# Changing an antibody against V-set and immunoglobulin domain-containing protein 10-like 2

The target is an Ig-like domain of human V-set and immunoglobulin domain-containing protein 10-like 2.

Target sequence: PQLDVAEPRVSVLEGGEAWLECSLRGGTPPAQLLWLGPQQQKVDPGTSGFMLHPEGAQLRLGIYDADPAHHRGTYQCVARNAVGNSSQSVLLE

Starting antibody Fv, each chain numbered sequentially: VH: QVQLVESGGGLVQPGGSLRLSCAASGLTISDYWMNWVRQAPGKGLEWVSVILKRGLTYYADSVKGRFTISRHNSKNTLYLEMNSLRPEDTAVYYCARLGIDKDTVLDVWGQGTTVTVSS VL: DIQLTQSPSSLSASVGDRVTITCQASQDIQENLNWYQQKPGKAPKLLIYDASNLQTGVPSRFSASGSGTDFTFTISSLQPEDIATYYCQHLFSYPRLRLTFGGGTKVEIK

The two are predicted to dock like this:
């Protein structure tokens, strides 16, 4: 599967909101998207200020009440299907 | 015991103003996303506004520009300042907390305070 | 705009009956849907979070399921104290944060 991220680096002020965007670029077989957080954990939406917004072939990760101790770092968008995995990284600073 | 208690409701004419208060005990309101939710007589629940831990605010389209959510941390009190009131703002107004473990769940509610906008 | 559509808007059933309420989201919300009970004259009370998880202290006759856009709430054996209006709710986060409730389902005893 082939992925695009909207921005490889995203900045947010403490207490602010940020959105990380990841899209599938076509392809067969179909793939599903997920986000990994700064500790390579699968994002659990509705906790720690994380929200997920799926829309068509893209998956957005929202970060609210930005907290340097918990939210700073490198996130990964992962595409998975029966054949394999692909990933792209976004740095949140 | 966690408790939210609303006050400040009453009768007001269209175009008027009113400020609602929500006093909290057993929780520190600045640790949570705090909300106002309203319910017109005989109608369903309608979300009004939220204030996040660090002060960002969001509003329903129906009240944006007329209502202001705020808080006073040392008084542990949430406020809703309502201006340019309309008859359709008539409702019971609840304050409610988005929960400890899930930011998306309204797990503590006050008893409500009634606002009536009528000539 | 983003909507939650509940069905039915009202129902009447007998004590002991199985009651089913549905909530349909206008877009994929995964499992991020909550259910609340509001008894007459009272504030709402959380029953179920994240589509299927029972809140602590909620009787086991309440259950729910669903994902994506279609969600179901069930009372397996209706009791007199279950007379209430039931609401589904989701927190929509894009393009901006907002909470949305379904229109409610009023449940009465025949």
């Amino acid at each position: 599967p082939q992925l695009d991220v909207a921005e490889p680096r995203v900045s947010v002020l403490e207490g602010g909101e940020a959105w990380l965007e990841c899209s599938l670029r076509g392809g067969t077989p179909p793939a599903q998207l997920l986000w990994l957080g700064p500790q390579q954990q699968k994002v659990d939406p509705g906790t720690s200020g994380f929200m997920l917004h799926p829309e068509g072939a893209q998956l957005r990760l929202g970060i609210y009440d930005a907290d340097p101790a918990h939210h700073r770092g490198t996130y990964q968008c992962v595409a998975r299907n029966a054949v394999g995995n692909s990933s792209q990284s976004v740095l949140l600073e | 015991q966690v408790q939210l208690v609303e006050s400040g409701g009453g009768l007001v004419q269209p175009g008027g103003s009113l400020r609602l208060s929500c006093a909290a005990s057993g929780l520190t309101i600045s640790d949570y996303w705090m909300n106002w939710v309203r319910q017109a007589p005989g109608k369903g629940l309608e979300w009004v506004s939220v204030i996040l831990k660090r002060g960002l605010t969001y509003y329903a389209d129906s009240v944006k520009g007329r209502f202001t959510i705020s808080r006073h941390n040392s008084k542990n009190t949430l406020y809703l300042e309502m201006n340019s009131l309309r008859p359709e703002d008539t409702a019971v107004y609840y304050c409610a907390r988005l929960g400890i473990d899930k930011d998306t769940v309204l797990d503590v509610w006050g008893q409500g305070t009634t606002v009536t906008v009528s000539s | 705009d983003i909507q939650l559509t509940q069905s039915p808007s009202s129902l009447s059933a007998s004590v002991g009956d199985r009651v089913t309420i549905t909530c349909q989201a206008s877009q994929d919300i995964q499992e991020n849907l909550n259910w609340y009970q509001q008894k007459p004259g009272k504030a709402p009370k959380l029953l179920i979070y994240d589509a299927s998880n029972l809140q602590t202290g909620v009787p086991s006759r309440f259950s729910a399921s669903g994902s994506g856009t279609d969600f179901t709430f069930t009372i397996s054996s209706l009791q007199p104290e279950d007379i209430a209006t039931y609401y589904c709710q989701h927190l929509f986060s894009y393009p901006r944060l907002r909470l949305t409730f379904g229109g409610g389902t009023k449940v009465e005893i025949k």

All structures here are modelled, and every binding outcome is a prediction drawn from them rather than a measurement.

## Step 1

Problem: The starting design is the first template. What do heavy-chain D101E and light-chain S93K and Y94F do?

Solution: The variant is predicted to bind far more weakly, with no reliable pose. Light-chain Ser93 originally sits against target Trp19, Met51 and Tyr64, where a long, charged lysine may fit poorly.

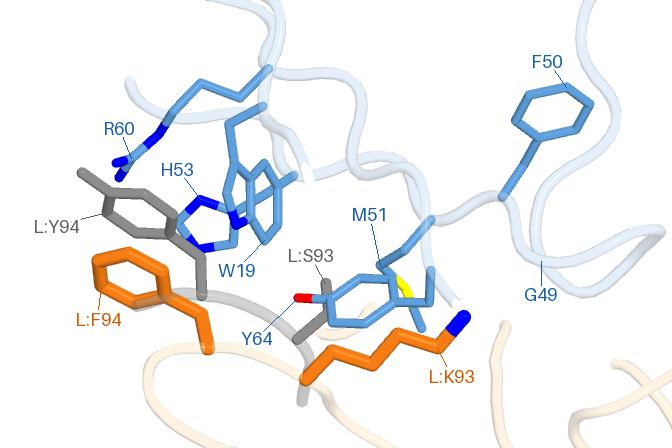
Light-chain S93K and Y94F near target Trp19, Met51 and Tyr64, with old side chains gray, new ones orange and target residues blue. Each close-up shows one of several predicted models, with close polar atoms joined by dashes; the description keeps to bonds found in a majority of the models.

## Step 2

Problem: How do heavy-chain K102R and light-chain N32S and Y94D fare?

Solution: They come out behind in the prediction. Heavy-chain Arg102 preserves the salt bridge to target Asp44. Light-chain Asp94 pairs with target Arg60, but gives up tyrosine's packing on Trp19 and approaches the like-charged Glu55, plausibly a poor trade.

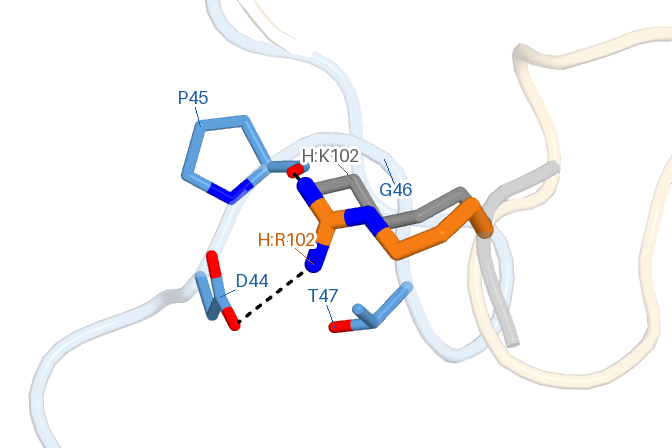
Heavy-chain K102R beside target Asp44, Pro45 and Thr47.

## Step 3

Problem: What follows from heavy-chain G99S with light-chain Q30L and S93G?

Solution: This design is predicted to bind more tightly and becomes the template. Light-chain Leu30 reaches target Leu52 as well as Pro54, a hydrophobic match that may help. Light-chain Gly93 sheds serine's packing but keeps the backbone hydrogen bond to target Tyr64. Heavy-chain Ser99 makes no lasting contact.

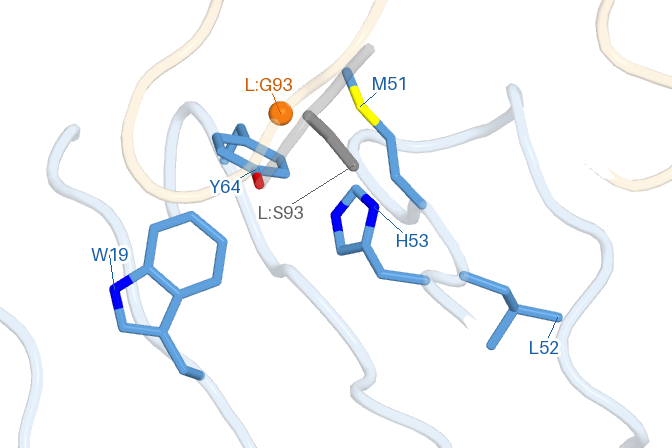
Light-chain S93G near target Trp19, Met51 and Tyr64.

## Step 4

Problem: What happens with heavy-chain K53R and light-chain F92Y, G93A and P95K?

Solution: Predicted binding is weaker. Light-chain Tyr92 adds packing on target His53, and light-chain Ala93 on target Met51 and Tyr64. Heavy-chain Arg53 forms a salt bridge to target Asp65, while heavy-chain Arg54 loses its own bridge and a backbone hydrogen bond there. The arginines may compete for one carboxylate.

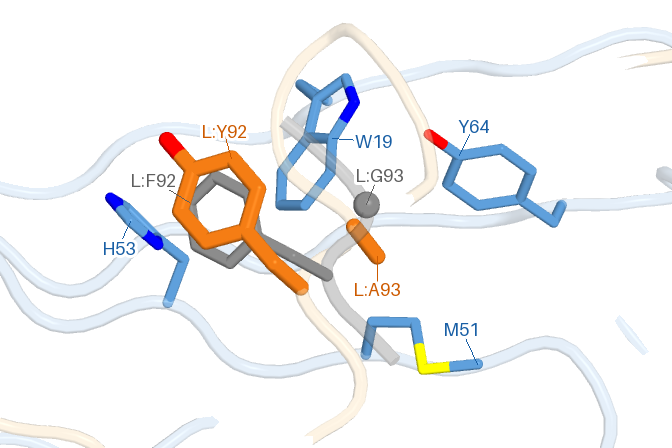
Light-chain G93A and F92Y near target Met51, His53 and Tyr64.

## Step 5

Problem: Where do heavy-chain K53Y and D103K with light-chain P95A leave the design?

Solution: It falls far behind in the prediction and has no dependable pose. In the template, heavy-chain Lys53 rests on target Asp65, and heavy-chain Asp103 hydrogen-bonds to the target backbone at Gly46 and Gly49. Disturbing either loop contact could be responsible.

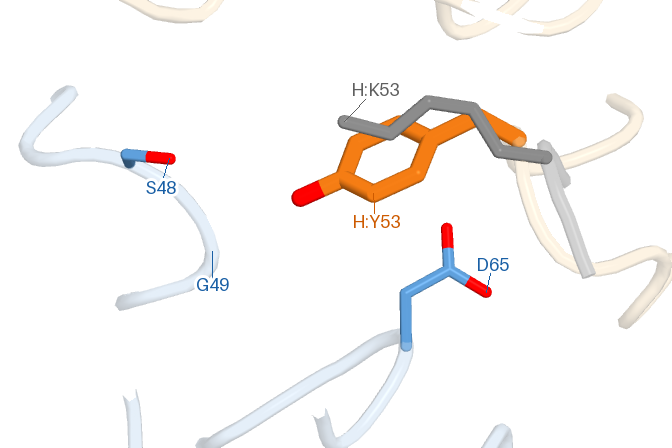
Heavy-chain K53Y with target Ser48, Gly49 and Asp65.

## Step 6

Problem: What is the effect of heavy-chain K53H and R54Y with light-chain D28M and L30W?

Solution: Much weaker binding is predicted, and the pose is uncertain. Tyrosine cannot replace heavy-chain Arg54's salt bridges to target Glu14, Asp65 and Asp67, a likely cost. The light-chain changes also alter both residues lying on target Pro54.

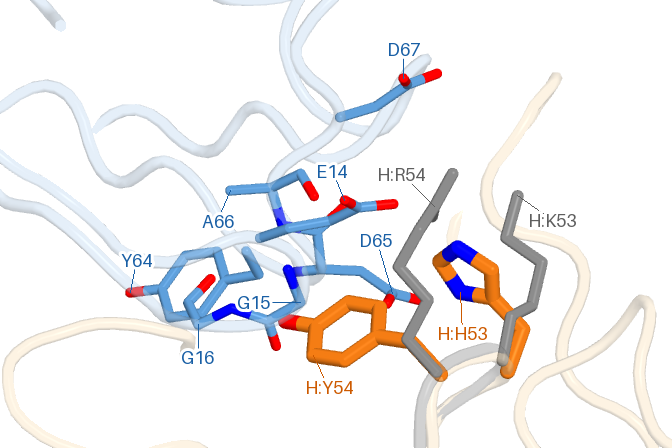
Heavy-chain R54Y and K53H, laid onto the template's pose, near target Glu14, Asp65 and Asp67.

## Step 7

Problem: How does the template respond to heavy-chain L52V and light-chain N32S and F92V?

Solution: The variant is predicted to bind more weakly. Heavy-chain Val52 still meets target Asp65, though heavy-chain Lys53 stops packing there. Light-chain Ser32 still grazes target Pro45, and light-chain Val92 loses a faint contact with target His53. These small shifts do not clearly explain the result.

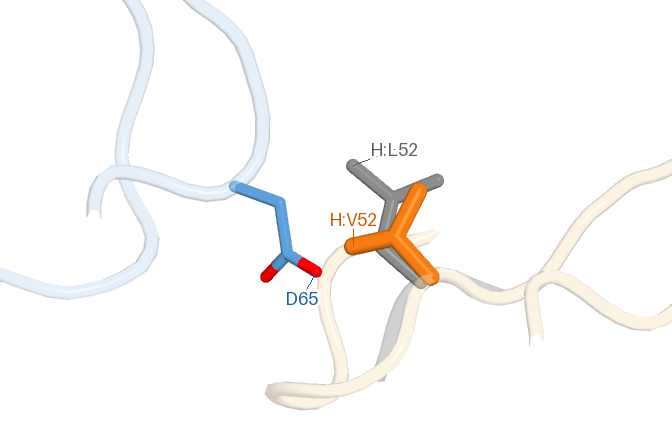
Heavy-chain L52V beside target Asp65.

## Step 8

Problem: What comes of heavy-chain W33A, L52V, K53R and Y58R?

Solution: They come out far behind in the prediction, without a trustworthy pose. Heavy-chain Trp33 in CDR-H1 covers target Met51 and Tyr64 and hydrogen-bonds to Asp65, roles alanine cannot fill. Heavy-chain Tyr58, which hydrogen-bonds to target Glu17, is also replaced, so the cause may be shared.

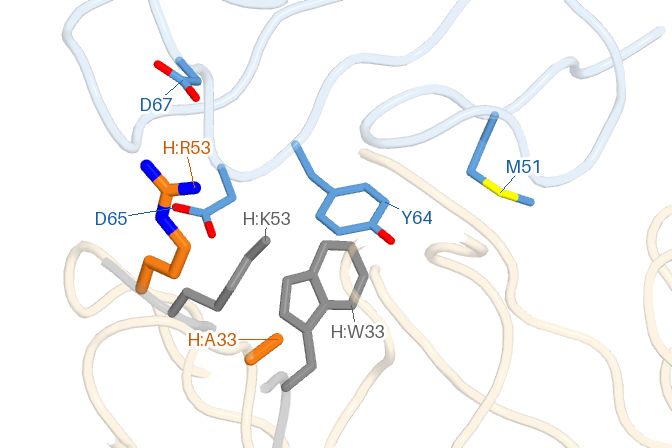
Heavy-chain K53R and W33A near target Met51, Tyr64 and Asp65.

## Step 9

Problem: How do heavy-chain R54K and D103H with light-chain N32V compare with the template?

Solution: They come out ahead in the prediction, and all carry forward. Heavy-chain Lys54 keeps only the salt bridge to target Glu14, and heavy-chain His103 merely brushes target Gly46. However, light-chain Val32 now packs on target Pro45, and heavy-chain Leu52 and Tyr58 settle against target Tyr64. Better nonpolar packing may outweigh the lost polar contacts.

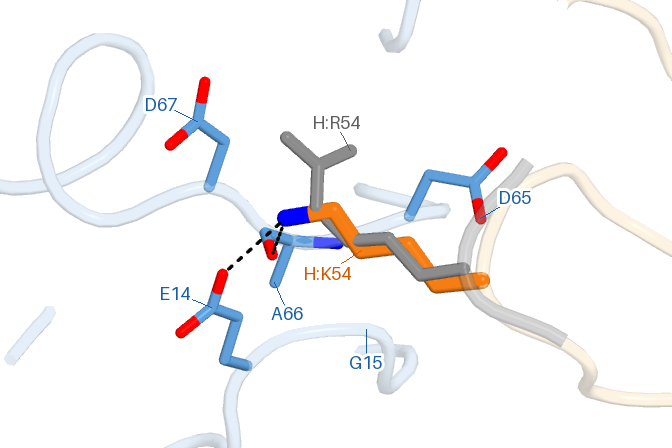
Heavy-chain R54K near target Glu14, Asp65 and Asp67.

## Step 10

Problem: What do heavy-chain K102Y and light-chain Y94N and L97W do?

Solution: The design is predicted to bind far more weakly, and no convincing pose emerges. In CDR-L3, asparagine probably cannot span target Trp19, His53 and Arg60 as light-chain Tyr94 does. Tryptophan may also crowd the place light-chain Leu97 occupies against target Met51 and Tyr64.

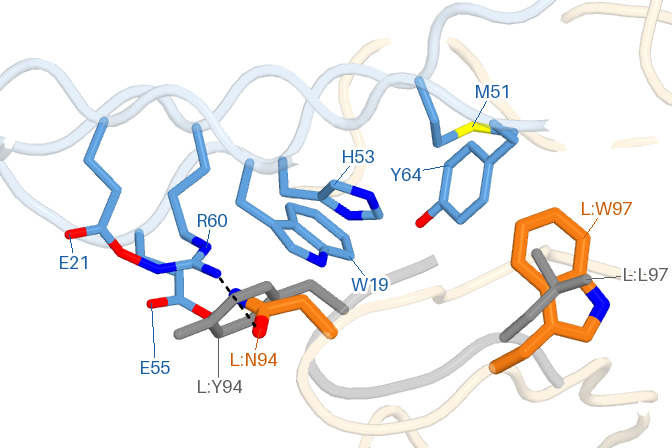
Light-chain Y94N and L97W near target Trp19, Met51, Arg60 and Tyr64.

## Step 11

Problem: What results from heavy-chain K54R, L56A and D101E?

Solution: Predicted binding is about the same, so the template stays. Heavy-chain Arg54 regains salt bridges to target Asp65 and Asp67, while heavy-chain Ala56 loses leucine's contact with target Gly16. Heavy-chain Leu52 also leaves target Tyr64. Gains and losses may cancel.

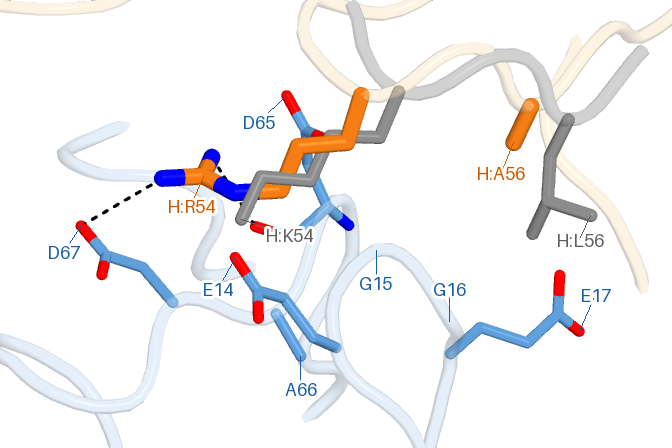
Heavy-chain K54R and L56A near target Glu14, Gly16, Asp65 and Asp67.

## Step 12

Problem: How do heavy-chain W33K and L52I with light-chain G93T fare?

Solution: They land far behind in the prediction, with the pose unresolved. All three positions contact target Tyr64 in the template. Lysine lacks tryptophan's broad ring, and the beta-branched isoleucine and threonine may fit awkwardly around that tyrosine.

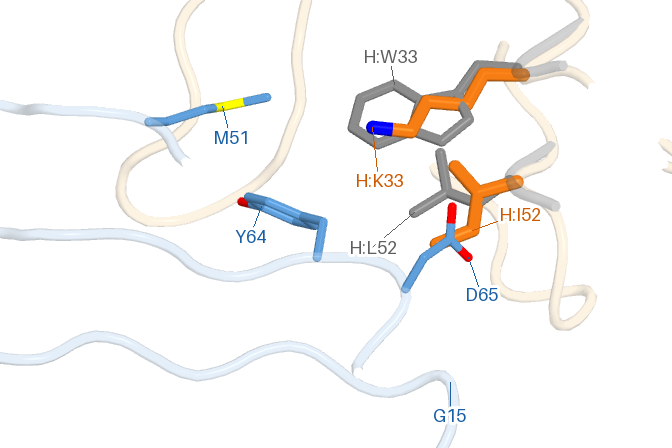
Heavy-chain W33K and L52I, laid onto the template's pose, near target Met51, Tyr64 and Asp65.

## Step 13

Problem: What happens with heavy-chain L56A, I100S and D101E plus light-chain I29V?

Solution: This combination is predicted to bind more tightly and becomes the template. The new residues hardly touch the target, and heavy-chain Ser100 loses a backbone hydrogen bond to target Ser48. Yet heavy-chain Trp33 gains packing on target Gly49 and Asp65, and heavy-chain His103 now lies along the target's Gly46 to Met51 stretch. The benefit is probably indirect, through how the loops sit.

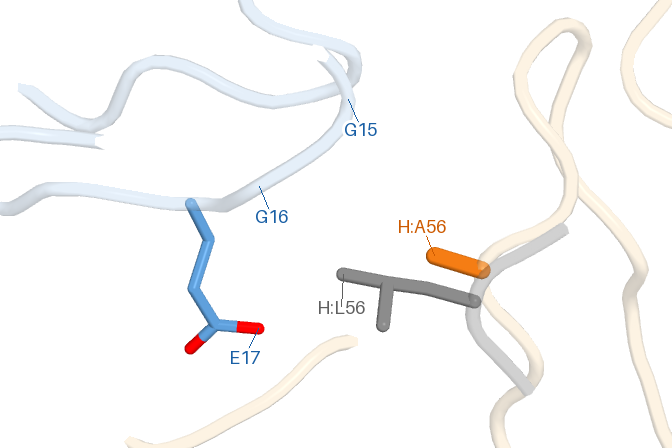
Heavy-chain L56A beside target Gly15, Gly16 and Glu17.

## Step 14

Problem: What follows from heavy-chain W33T and K102G with light-chain L97V?

Solution: Far weaker binding is predicted. Heavy-chain Thr33 only grazes target Asp65, losing tryptophan's hydrogen bond and packing. Heavy-chain Gly102 drops the hydrogen bond to the backbone of target Pro45, and light-chain Val97 scarcely reaches target Tyr64. The smaller side chains seem to hollow out the interface.

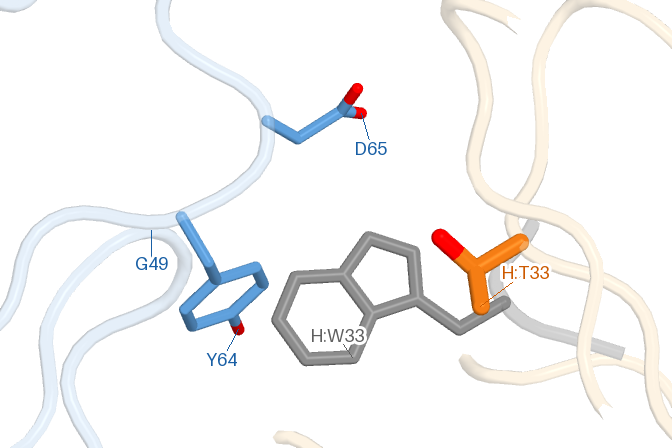
Heavy-chain W33T near target Gly49, Tyr64 and Asp65.

## Step 15

Problem: What is the effect of heavy-chain K54R and H103P with light-chain L30Q and G93S?

Solution: The variant comes out behind in the prediction. Heavy-chain Pro103, lacking hydrogen-bond donors, loses histidine's bonds to the target backbone at Gly46, Thr47, Gly49 and Phe50. Light-chain Gln30 gives up target Leu52. Extra packing from light-chain Ser93 and a salt bridge from heavy-chain Arg54 to target Asp67 apparently do not compensate.

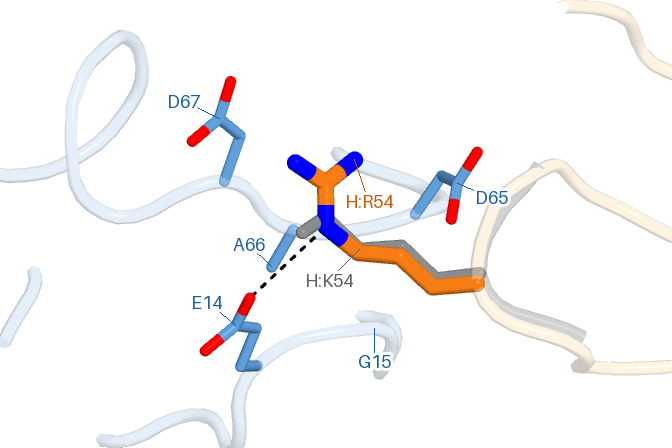
Heavy-chain K54R near target Glu14, Gly15 and Asp67.

## Step 16

Problem: How do heavy-chain K54R, S99I and E101D compare with the template?

Solution: They are predicted to bind more weakly. Heavy-chain Arg54 adds salt bridges to target Asp65 and Asp67, while heavy-chain Ile99 and Asp101 make little or no contact. Elsewhere, heavy-chain Trp33, Leu52 and Lys102 lose contacts with target Gly49, Tyr64 and Pro45 respectively, suggesting a less snug fit.

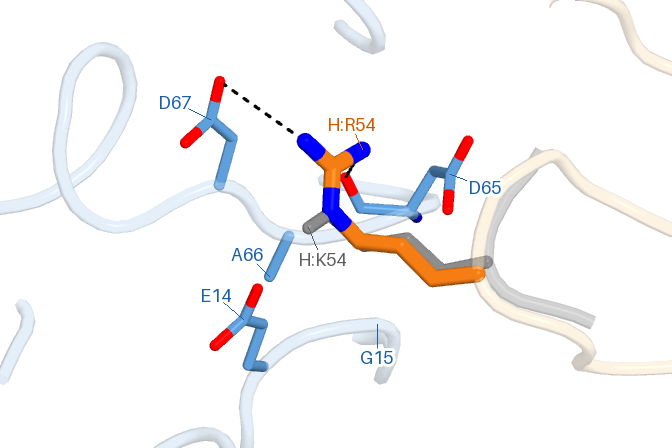
Heavy-chain K54R among target Glu14, Asp65 and Asp67.

## What the predictions favor

The best design, from step 13, is predicted to bind far more tightly than the start and has a confidently modelled interface. It carries heavy-chain R54K, L56A, G99S, I100S, D101E and D103H, and light-chain I29V, Q30L, N32V and S93G.

Final sequence: VH: QVQLVESGGGLVQPGGSLRLSCAASGLTISDYWMNWVRQAPGKGLEWVSVILKKGATYYADSVKGRFTISRHNSKNTLYLEMNSLRPEDTAVYYCARLSSEKHTVLDVWGQGTTVTVSS VL: DIQLTQSPSSLSASVGDRVTITCQASQDVLEVLNWYQQKPGKAPKLLIYDASNLQTGVPSRFSASGSGTDFTFTISSLQPEDIATYYCQHLFGYPRLRLTFGGGTKVEIK

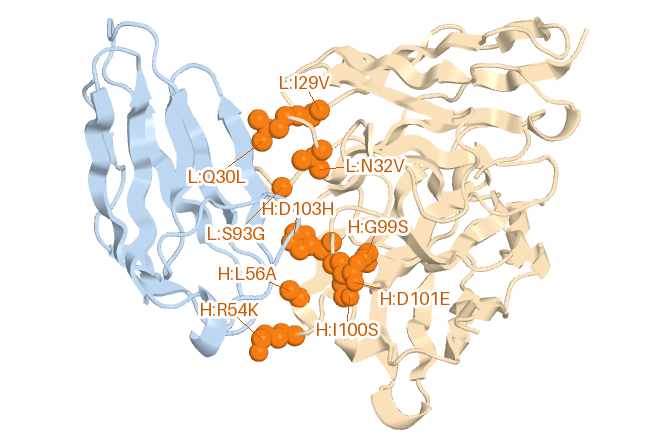
The final complex, with the target pale blue, the binder pale orange and side chains that differ from the start as orange spheres.

Changes always come in groups, so individual preferences are inferences. Around target Tyr64 and Asp65, the predictions favor a broad aromatic at heavy-chain 33, leucines at heavy-chain 52 and light-chain 97, and glycine at light-chain 93. The target's acidic loops suit lysines at heavy-chain 53 and 54, with heavy-chain Tyr58 hydrogen-bonding to target Glu17.

The exposed target backbone from Pro45 to Phe50 suits hydrogen-bond donors, here heavy-chain Lys102 and His103. Target strand residues Trp19, His53 and Arg60 favor tyrosine at light-chain 94. Aliphatic side chains at light-chain 30, 32 and 91 cover target Leu52 and Pro54, Pro45, and Met51 respectively.

The predictions argue against replacing heavy-chain Trp33 or light-chain Tyr94, enlarging light-chain Gly93, placing proline at heavy-chain 103, or pursuing extra salt bridges at the expense of packing.